# Side-chain edits in a minibinder against a ribonuclease P protein

The starting design was a helical minibinder of 94 residues, modelled against the protein component of ribonuclease P from candidate-phyla bacteria.

Target: MSFKKKPPTSPDVNRAIKRGVKHGNNCFAVFAVPCSDTNSLKPRLFTATISKKFIKKSVDRNLLKRRVRGIFAKNSALFEGKDVVVMARSGSSGLKTFKETEETLLSLFKLYGKTK

Starting design: TKKEKENEEEIYEDALAIYDYLKGDDDDDGEDNAVEVIAAFLAKMDVDDATAEKILSRMSRDTGLSPSSVQSIIKLYKDFKSDNKKKKKKKKKK

The predicted pose of the binder on its target:
């Protein structure tokens, strides 16, 4: 019997928000919670919807989502066995480059590695 | 004070993002799903009642969040805050 990972659902996102460790800055809020599937060590990213109130154009929202996914993939070792939610805040509309986005998001991701 | 205003704005923006995500593309009563999560989030952030009401009034003005949903969130938020206080008292009294 093959194991199949389910796509992100509302209950998994709700659990990360309700029980997860939150860190935020003016561009992002990040929530991380241990995976409900204790057999999985793979981190899962649940990218939250970027509000149209913050970023009006869908092409810009999709670009930010793609950058967030790439940055998470490069740093996924910080989140082994975790379900992670990233939500954009109003400041994210000012992120012009991949490097700016990366620096801003890493300032939050590093906090999860320091809780030893 | 100024630090409390900055924290309130961050809490408002996170609540708005939660609402937009849970209400999002789903016309299947997504607002009801958002009610519980927003109430739990506000209680987790330990905002006082006046701040919570201000945030929710702003959300209702800025979005389509209904007055009945605002009332439901306030009721659940107070319940969740009461539960959190009981947990703190248990820890301190042990």
């Amino acid at each position: 019997m093959s194991f199949k990972k389910k796509p992100p659902t509302s209950p998994d996102v709700n659990r990360a928000i309700k029980r997860g460790v939150k860190h935020g800055n003016n561009c992002f809020a990040v929530f991380a919670v241990p995976c409900s599937d204790t057999n999985s060590l793979k981190p899962r990213l649940f990218t939250a919807t970027i509000s149209k109130k913050f970023i009006k154009k869908s092409v810009d929202r999709n670009l930010l989502k793609r950058r967030v996914r790439g940055i998470f993939a490069k740093n996924s070792a910080l989140f082994e066995g975790k379900d992670v939610v990233v939500m954009a805040r109003s400041g994210s509309s000012g992120l012009k480059t991949f490097k700016e986005t990366e620096e801003t998001l890493l300032s939050l991701f590093k906090l999860y590695g320091k809780t030893k | 004070t100024k630090k409390e205003k900055e924290n309130e704005e961050e809490i408002y923006e996170d609540a708005l993002a939660i609402y937009d995500y849970l209400k999002g593309d789903d016309d299947d009563d997504g607002e009801d799903n958002a009610v519980e999560v927003i109430a739990a989030f506000l209680a987790k952030m330990d905002v006082d009642d006046a701040t919570a009401e201000k945030i929710l009034s702003r959300m209702s003005r800025d979005t389509g969040l209904s007055p009945s949903s605002v009332q439901s969130i306030i009721k659940l938020y107070k319940d969740f805050k009461s539960d959190n206080k009981k947990k703190k008292k248990k820890k301190k009294k042990k």

The binder rested mainly on its first two helices. In helix 1, Ala17, Ile18 and Tyr21 lay against a surface that included the target's Val13, Ile17 and Met87. Nearby, the binder's Glu13 hydrogen-bonded to target Ser90, and its Asp14 formed salt bridges with target Lys22 and Arg89. Helix 2 set Phe41 against the target's Ile17 and Phe31.

All structures and binding effects here were computed, and none is an experimental result.

## E10F and V37T

With E10F and V37T, the candidate was predicted to bind more tightly than the starting design. In helix 1, Phe10 kept the glutamate's contact with target Arg89 and also reached Asn26. In helix 2, Val37 had only rested against target Asn14, whereas the similarly sized Thr37 hydrogen-bonded to it and touched Ile17. Either edit could have supplied the gain, and the pair became the working design.

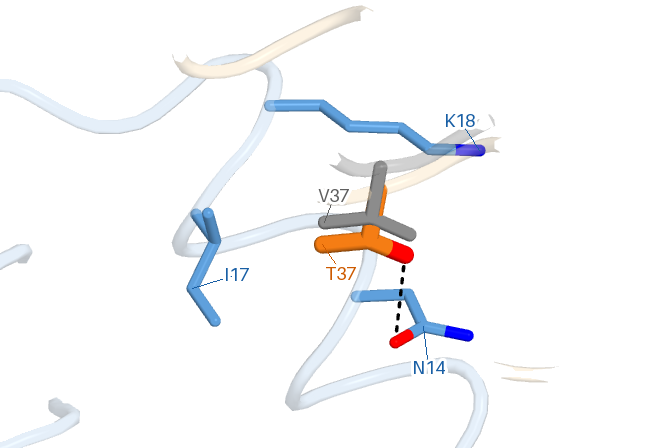
V37T beside target Asn14, Ile17 and Lys18, with the old side chain gray, the new one orange and target residues blue. In every panel, a dashed line is a polar contact in that particular model; the text goes by what most predictions agree on, which may be fewer bonds.

## F10N, D14Q and F41I

Combining F10N, D14Q and F41I made binding far less likely, by the model. No reliable pose emerged. Glutamine lacks the charge that paired binder Asp14 with target Lys22 and Arg89, and isoleucine lacks the ring that Phe41 laid on target Ile17 and Phe31. These were plausible causes, though inseparable here from the loss of the binder's Phe10. The candidate was dropped.

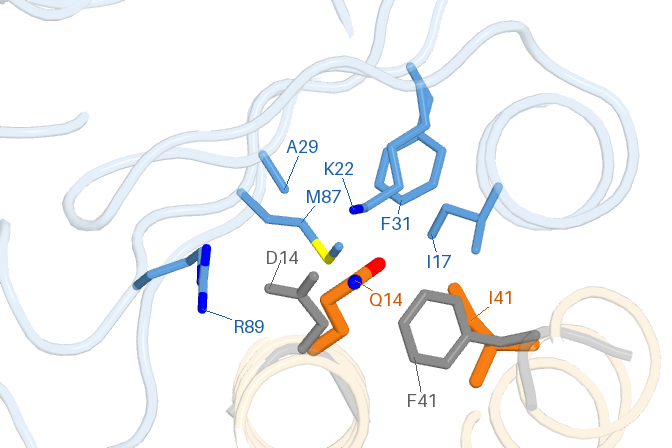
D14Q and F41I with target Ile17, Lys22, Phe31, Met87 and Arg89.

## D27W and D29E

D27W and D29E left predicted binding about the same. Both positions sat in a binder loop and made no lasting contact with the target before or after, so even tryptophan apparently found nothing to settle on. Neither edit was kept.

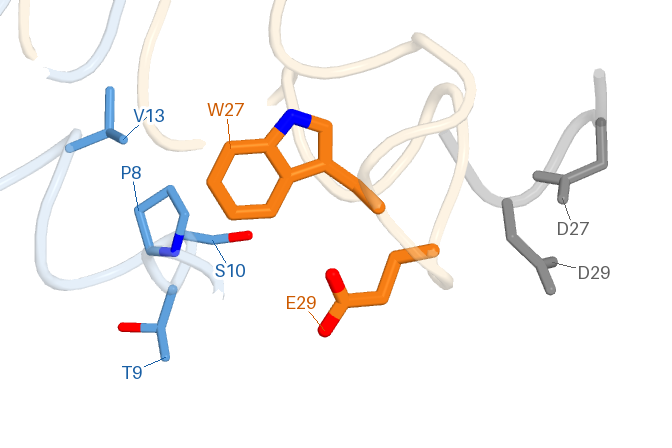
D27W and D29E near target Pro8, Thr9, Ser10 and Val13, with the old binder laid onto the new pose.

## E13S and L16T

The candidate carrying E13S and L16T was predicted to bind more weakly. Ser13 still touched target Phe54 but lost the glutamate's hydrogen bonds to Ser90, probably because it was too short. The binder's Leu16 had lain against target Lys53 and Phe54, whereas Thr16 only grazed Ser51. Both edits thinned this part of the interface, and both were discarded.

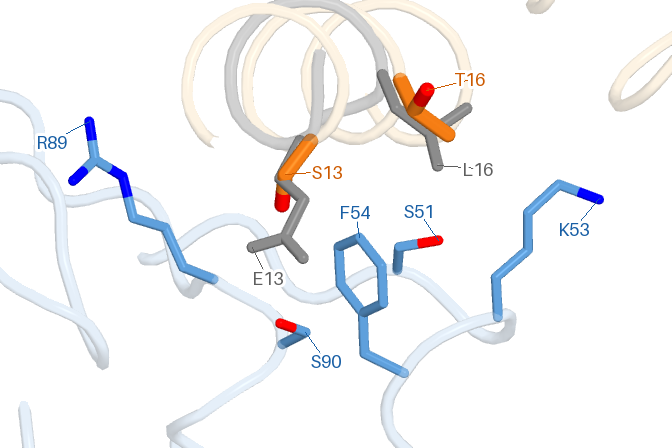
E13S and L16T with target Ser51, Lys53, Phe54, Arg89 and Ser90.

## L16F and A40V

After L16F and A40V, the binder was about as likely to bind as before, by the model. Phe16 stayed against target Lys53 but exchanged Phe54 for Ser51, while Val40 met target Lys18 just as alanine had. The added bulk seemed tolerated without being useful, and the working design was unchanged.

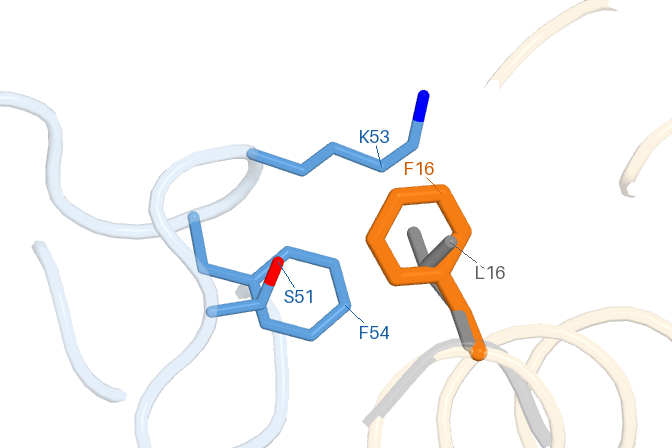
L16F beside target Ser51, Lys53 and Phe54.

## A17N and L22F

A17N together with L22F tightened predicted binding. The binder's Ala17 had touched only target Met87. Asn17 kept that contact and hydrogen-bonded to the target backbone at Ser51 and Ala88, as suits an amide that can both donate and accept. Further along helix 1, Leu22 had barely reached target Asn14, whereas Phe22 rested on Ser10. Both edits were carried forward, their individual shares unknown.

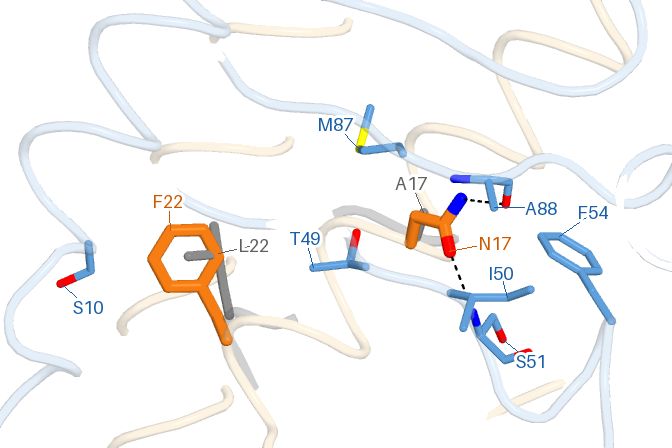
A17N and L22F with target Ser10, Ser51, Met87 and Ala88.

## Y21F and F80Y

Y21F and F80Y made little difference to predicted binding. Phe21 gave up the tyrosine's hydrogen bond to target Thr9 but retained its contacts with Val13, Thr47 and Thr49, suggesting that the hydroxyl was dispensable. In helix 4, either ring at position 80 only brushed target Lys18. The edits were not adopted.

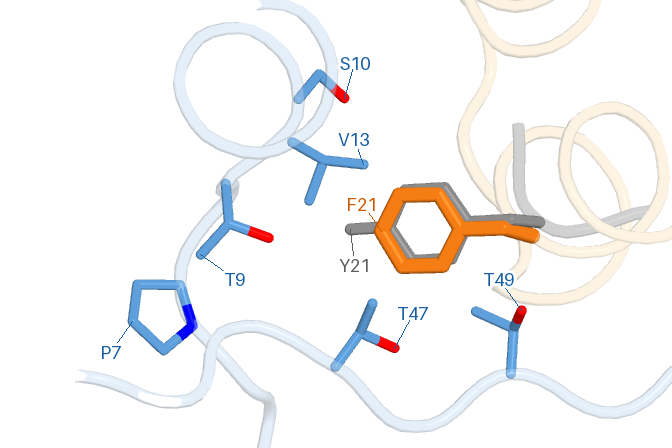
Y21F among target Thr9, Val13, Thr47 and Thr49.

## L16G and F41N

With L16G and F41N, the candidate was much less likely to bind, by the model. It could not be placed with confidence and was set aside. Glycine removed the side chain that met target Lys53 and Phe54 and may have loosened helix 1. Asparagine offered a polar group to the nonpolar target residues Ile17 and Phe31. Both replacements of binder Phe41 had now accompanied a lost pose, though neither was made alone.

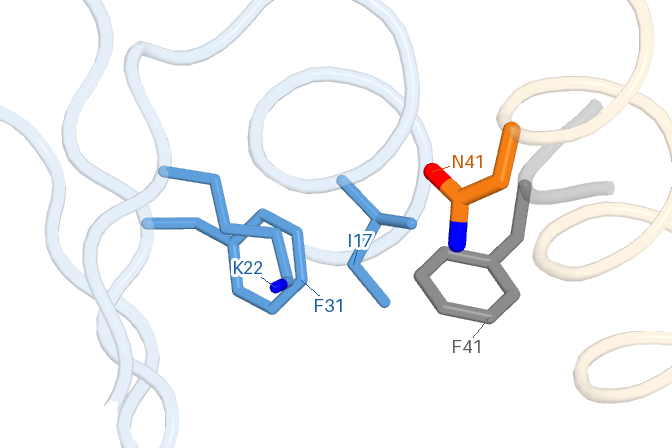
F41N near target Ile17, Lys22 and Phe31, with the variant laid onto the earlier design's pose.

## E13P, L16F and K44Q

E13P, L16F and K44Q gave a candidate predicted to bind far more weakly. Its placement was uncertain, and it was rejected. Since L16F had been tolerated earlier, the other edits were likelier causes. Proline disrupts helices and cannot reproduce the hydrogen bonds from binder Glu13 to target Ser90. K44Q also removed the lysine that bonded to the backbone of target Gly20.

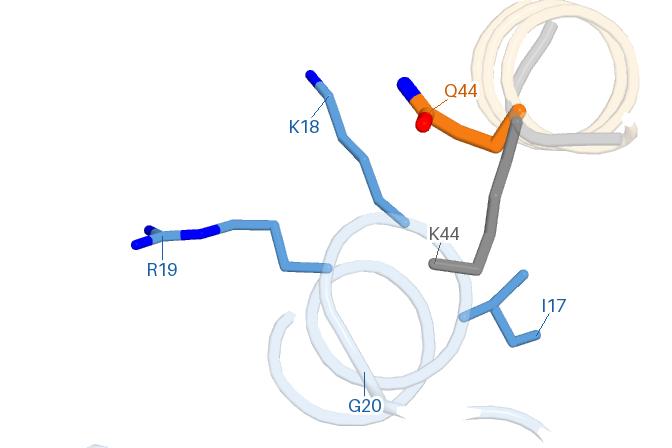
K44Q near target Ile17, Lys18, Arg19 and Gly20, with the variant laid onto the earlier design's pose.

## E36D, A40G and D62E

The model found binding more likely with E36D, A40G and D62E. In helix 2, Glu36 had scarcely touched target Asn14, but the shorter Asp36 hydrogen-bonded to it and formed a salt bridge with Lys18. Gly40 gave up most of the alanine's contact with that lysine, which now also met the binder's Phe80. In helix 3, Glu62 made a backbone hydrogen bond with target Lys53, which Asp62 had only skimmed. The new charge pair was an appealing but unisolated explanation, and all three edits entered the working design.

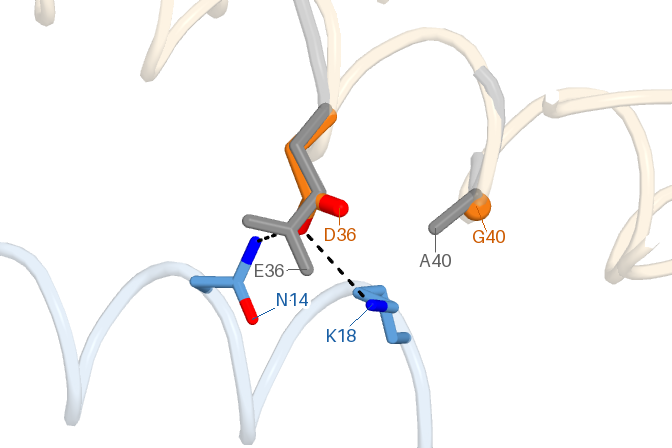
E36D and A40G beside target Asn14 and Lys18.

## E13Y and L16D

Predicted binding became far weaker with E13Y and L16D. The binder shifted: Tyr13 left target Ser90 and Phe54 for a patch including Pro7, Arg44 and Phe46, while Asp16 formed salt bridges with target Arg61 and Lys65. These contacts came at the expense of the established ones, perhaps because a bulky ring and a new charge fitted the original site poorly. Neither edit was retained.

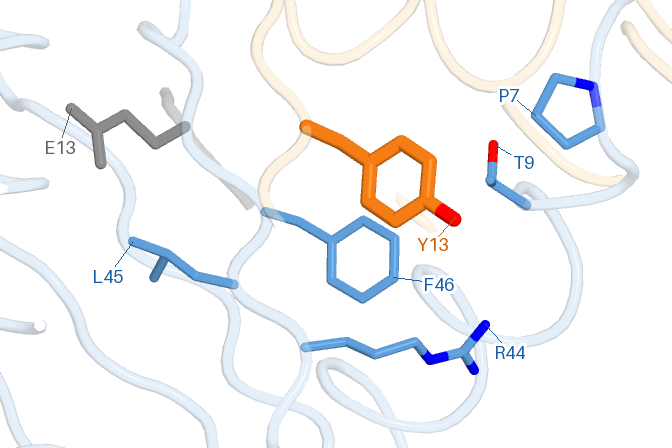
E13Y with target Pro7, Thr9, Arg44, Leu45 and Phe46, the old binder laid onto the new pose.

## F10H and E13D

A candidate with F10H and E13D was predicted to bind about as tightly as the working design. His10 hydrogen-bonded to target Asn26 and Arg89, where phenylalanine had simply packed. Asp13 preserved the hydrogen bonds to target Ser90, suggesting that the carboxylate mattered more than its exact reach. The working design stood.

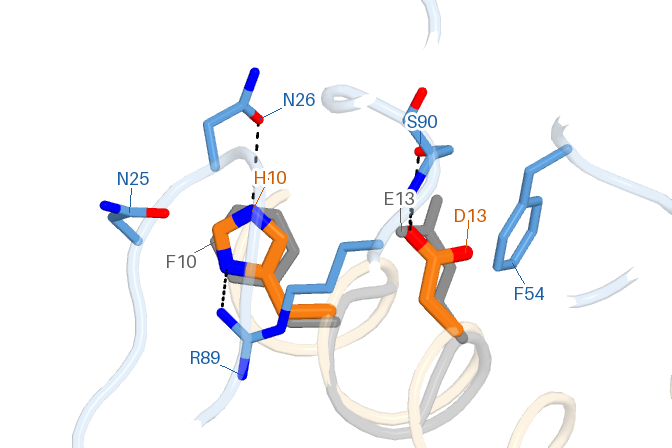
F10H and E13D with target Asn26, Phe54, Arg89 and Ser90.

## F10N, L16V and F22Y

F10N, L16V and F22Y produced no clear change in predicted binding. Asn10 retained target Arg89 but lost Asn26, and Val16 retained target Phe54 but lost Lys53. Tyr22 added hydrogen bonds to the target backbone at Ser10 and Asn14, possibly offsetting those losses. The set was not kept, but it suggested that F10N alone had not caused the earlier loss of pose.

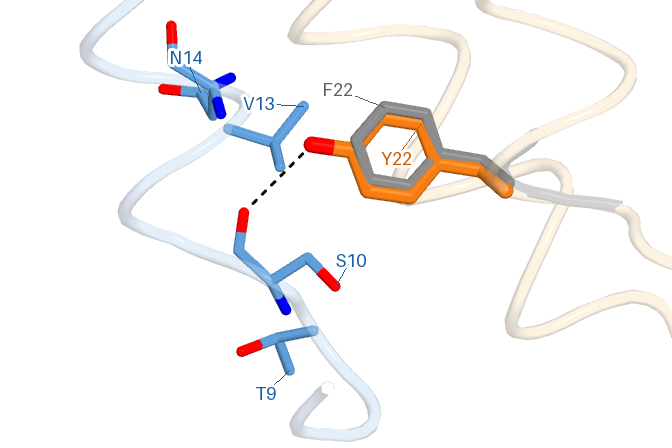
F22Y beside target Thr9, Ser10, Val13 and Asn14.

## Y21M and D36S

Y21M and D36S made the binder less likely to bind, by the model. Met21 touched target Val13 and Ala48 but lost the tyrosine's contacts with Thr9, Thr47 and Thr49. Ser36 still hydrogen-bonded to target Asn14 but, being neutral, lost the salt bridge to Lys18. The missing ring, the missing charge or both could have been responsible, and the pair was dropped.

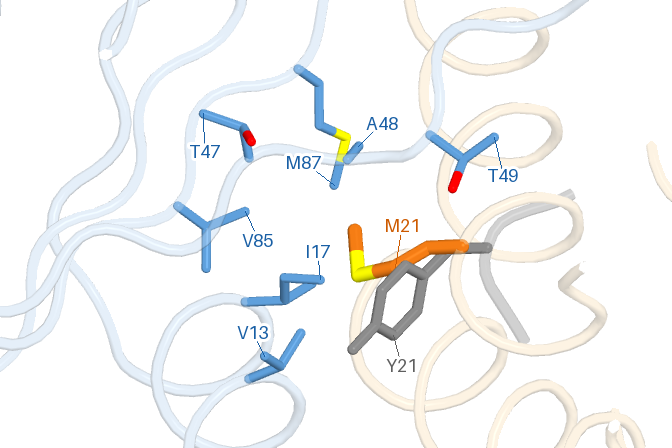
Y21M among target Val13, Thr47, Ala48 and Thr49.

## N17V and K87A

Under N17V and K87A, predicted binding was essentially unchanged. Val17 traded the asparagine's hydrogen bonds for packing against target Thr49 and Phe54 while keeping Met87, so this site appeared to accept either chemistry. In helix 4, Ala87 removed a positive charge near target Arg19, with no evident net benefit. The working design kept Asn17 and Lys87.

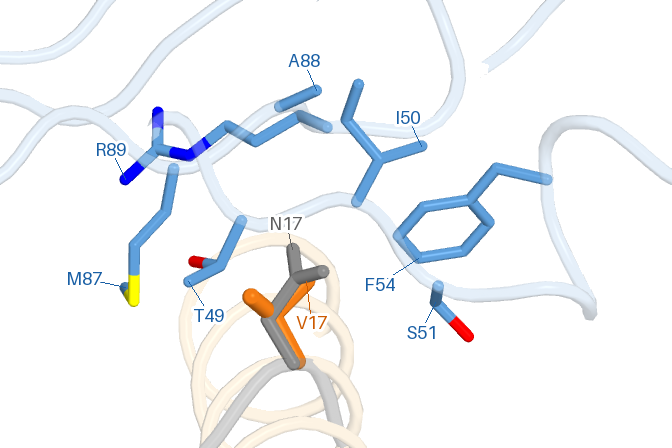
N17V among target Thr49, Ser51, Phe54, Met87 and Ala88.

## L16V and D27P

With L16V and D27P, the candidate was predicted to bind more tightly. Val16 kept target Phe54 and released Lys53. In the loop, Asp27 had grazed target Lys6, and Pro27 made no steady contact. Elsewhere, binder Asn17 gained contact with target Phe54, and binder Asp25 hydrogen-bonded to target Ser10. Proline may have stiffened the loop, but the edited residues' own contacts did not explain the gain. Both edits were kept.

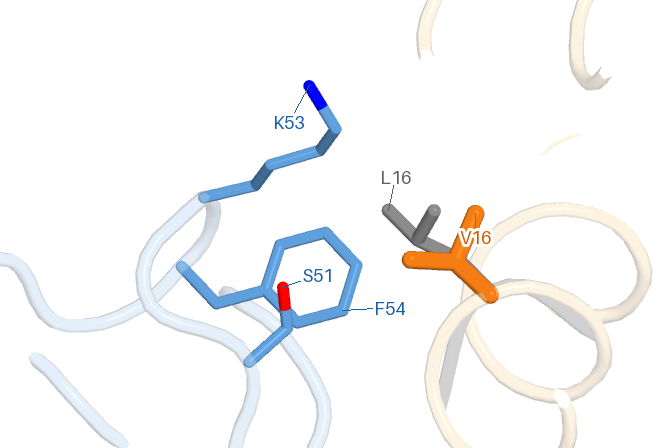
L16V beside target Ser51, Lys53 and Phe54.

## The final design

The best design overall carried E10F, L16V, A17N, L22F, D27P, E36D, V37T, A40G and D62E. It was far more likely to bind than the starting design, by the model, and its interface was predicted with confidence.

Final design: TKKEKENEEFIYEDAVNIYDYFKGDDPDDGEDNAVDTIAGFLAKMDVDDATAEKILSRMSRETGLSPSSVQSIIKLYKDFKSDNKKKKKKKKKK

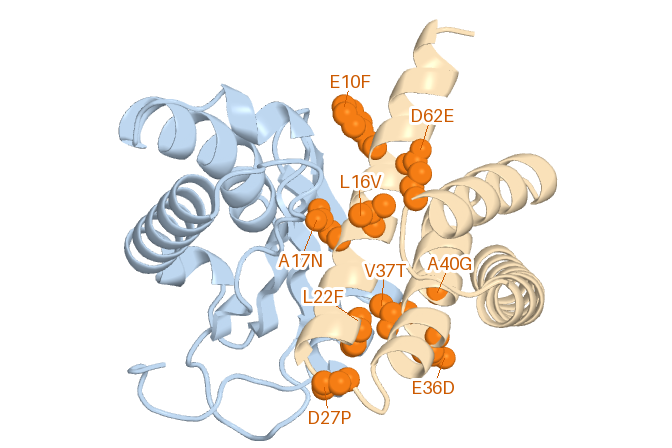
The final complex, with the target pale blue, the binder pale orange and side chains that differ from the start as orange spheres.

## What the predictions favored

The predictions favored a nonpolar centre: binder Ile18 against target Ile17 and Met87, an aromatic ring at position 21 over target Val13 and Thr49, and Phe41 on target Ile17 and Phe31. Around it they favored acids, with glutamate or aspartate at binder position 13 for target Ser90, Asp14 for target Lys22 and Arg89, and Asp36 for target Asn14 and Lys18. The binder's Thr37 and Lys44 added hydrogen bonds to target Asn14 and the Gly20 backbone.

Binder position 16 suited a nonpolar side chain near target Phe54. Position 17 accepted asparagine or valine, position 22 either phenylalanine or tyrosine, and position 10 both aromatic and polar residues.

The predictions argued against serine, proline or tyrosine at binder position 13, and against threonine, glycine or aspartate at 16. They also disfavored losing the rings at 21 and 41 or the charges at 14, 36 and 44. Because every candidate combined edits, these preferences were inferences from sets of changes.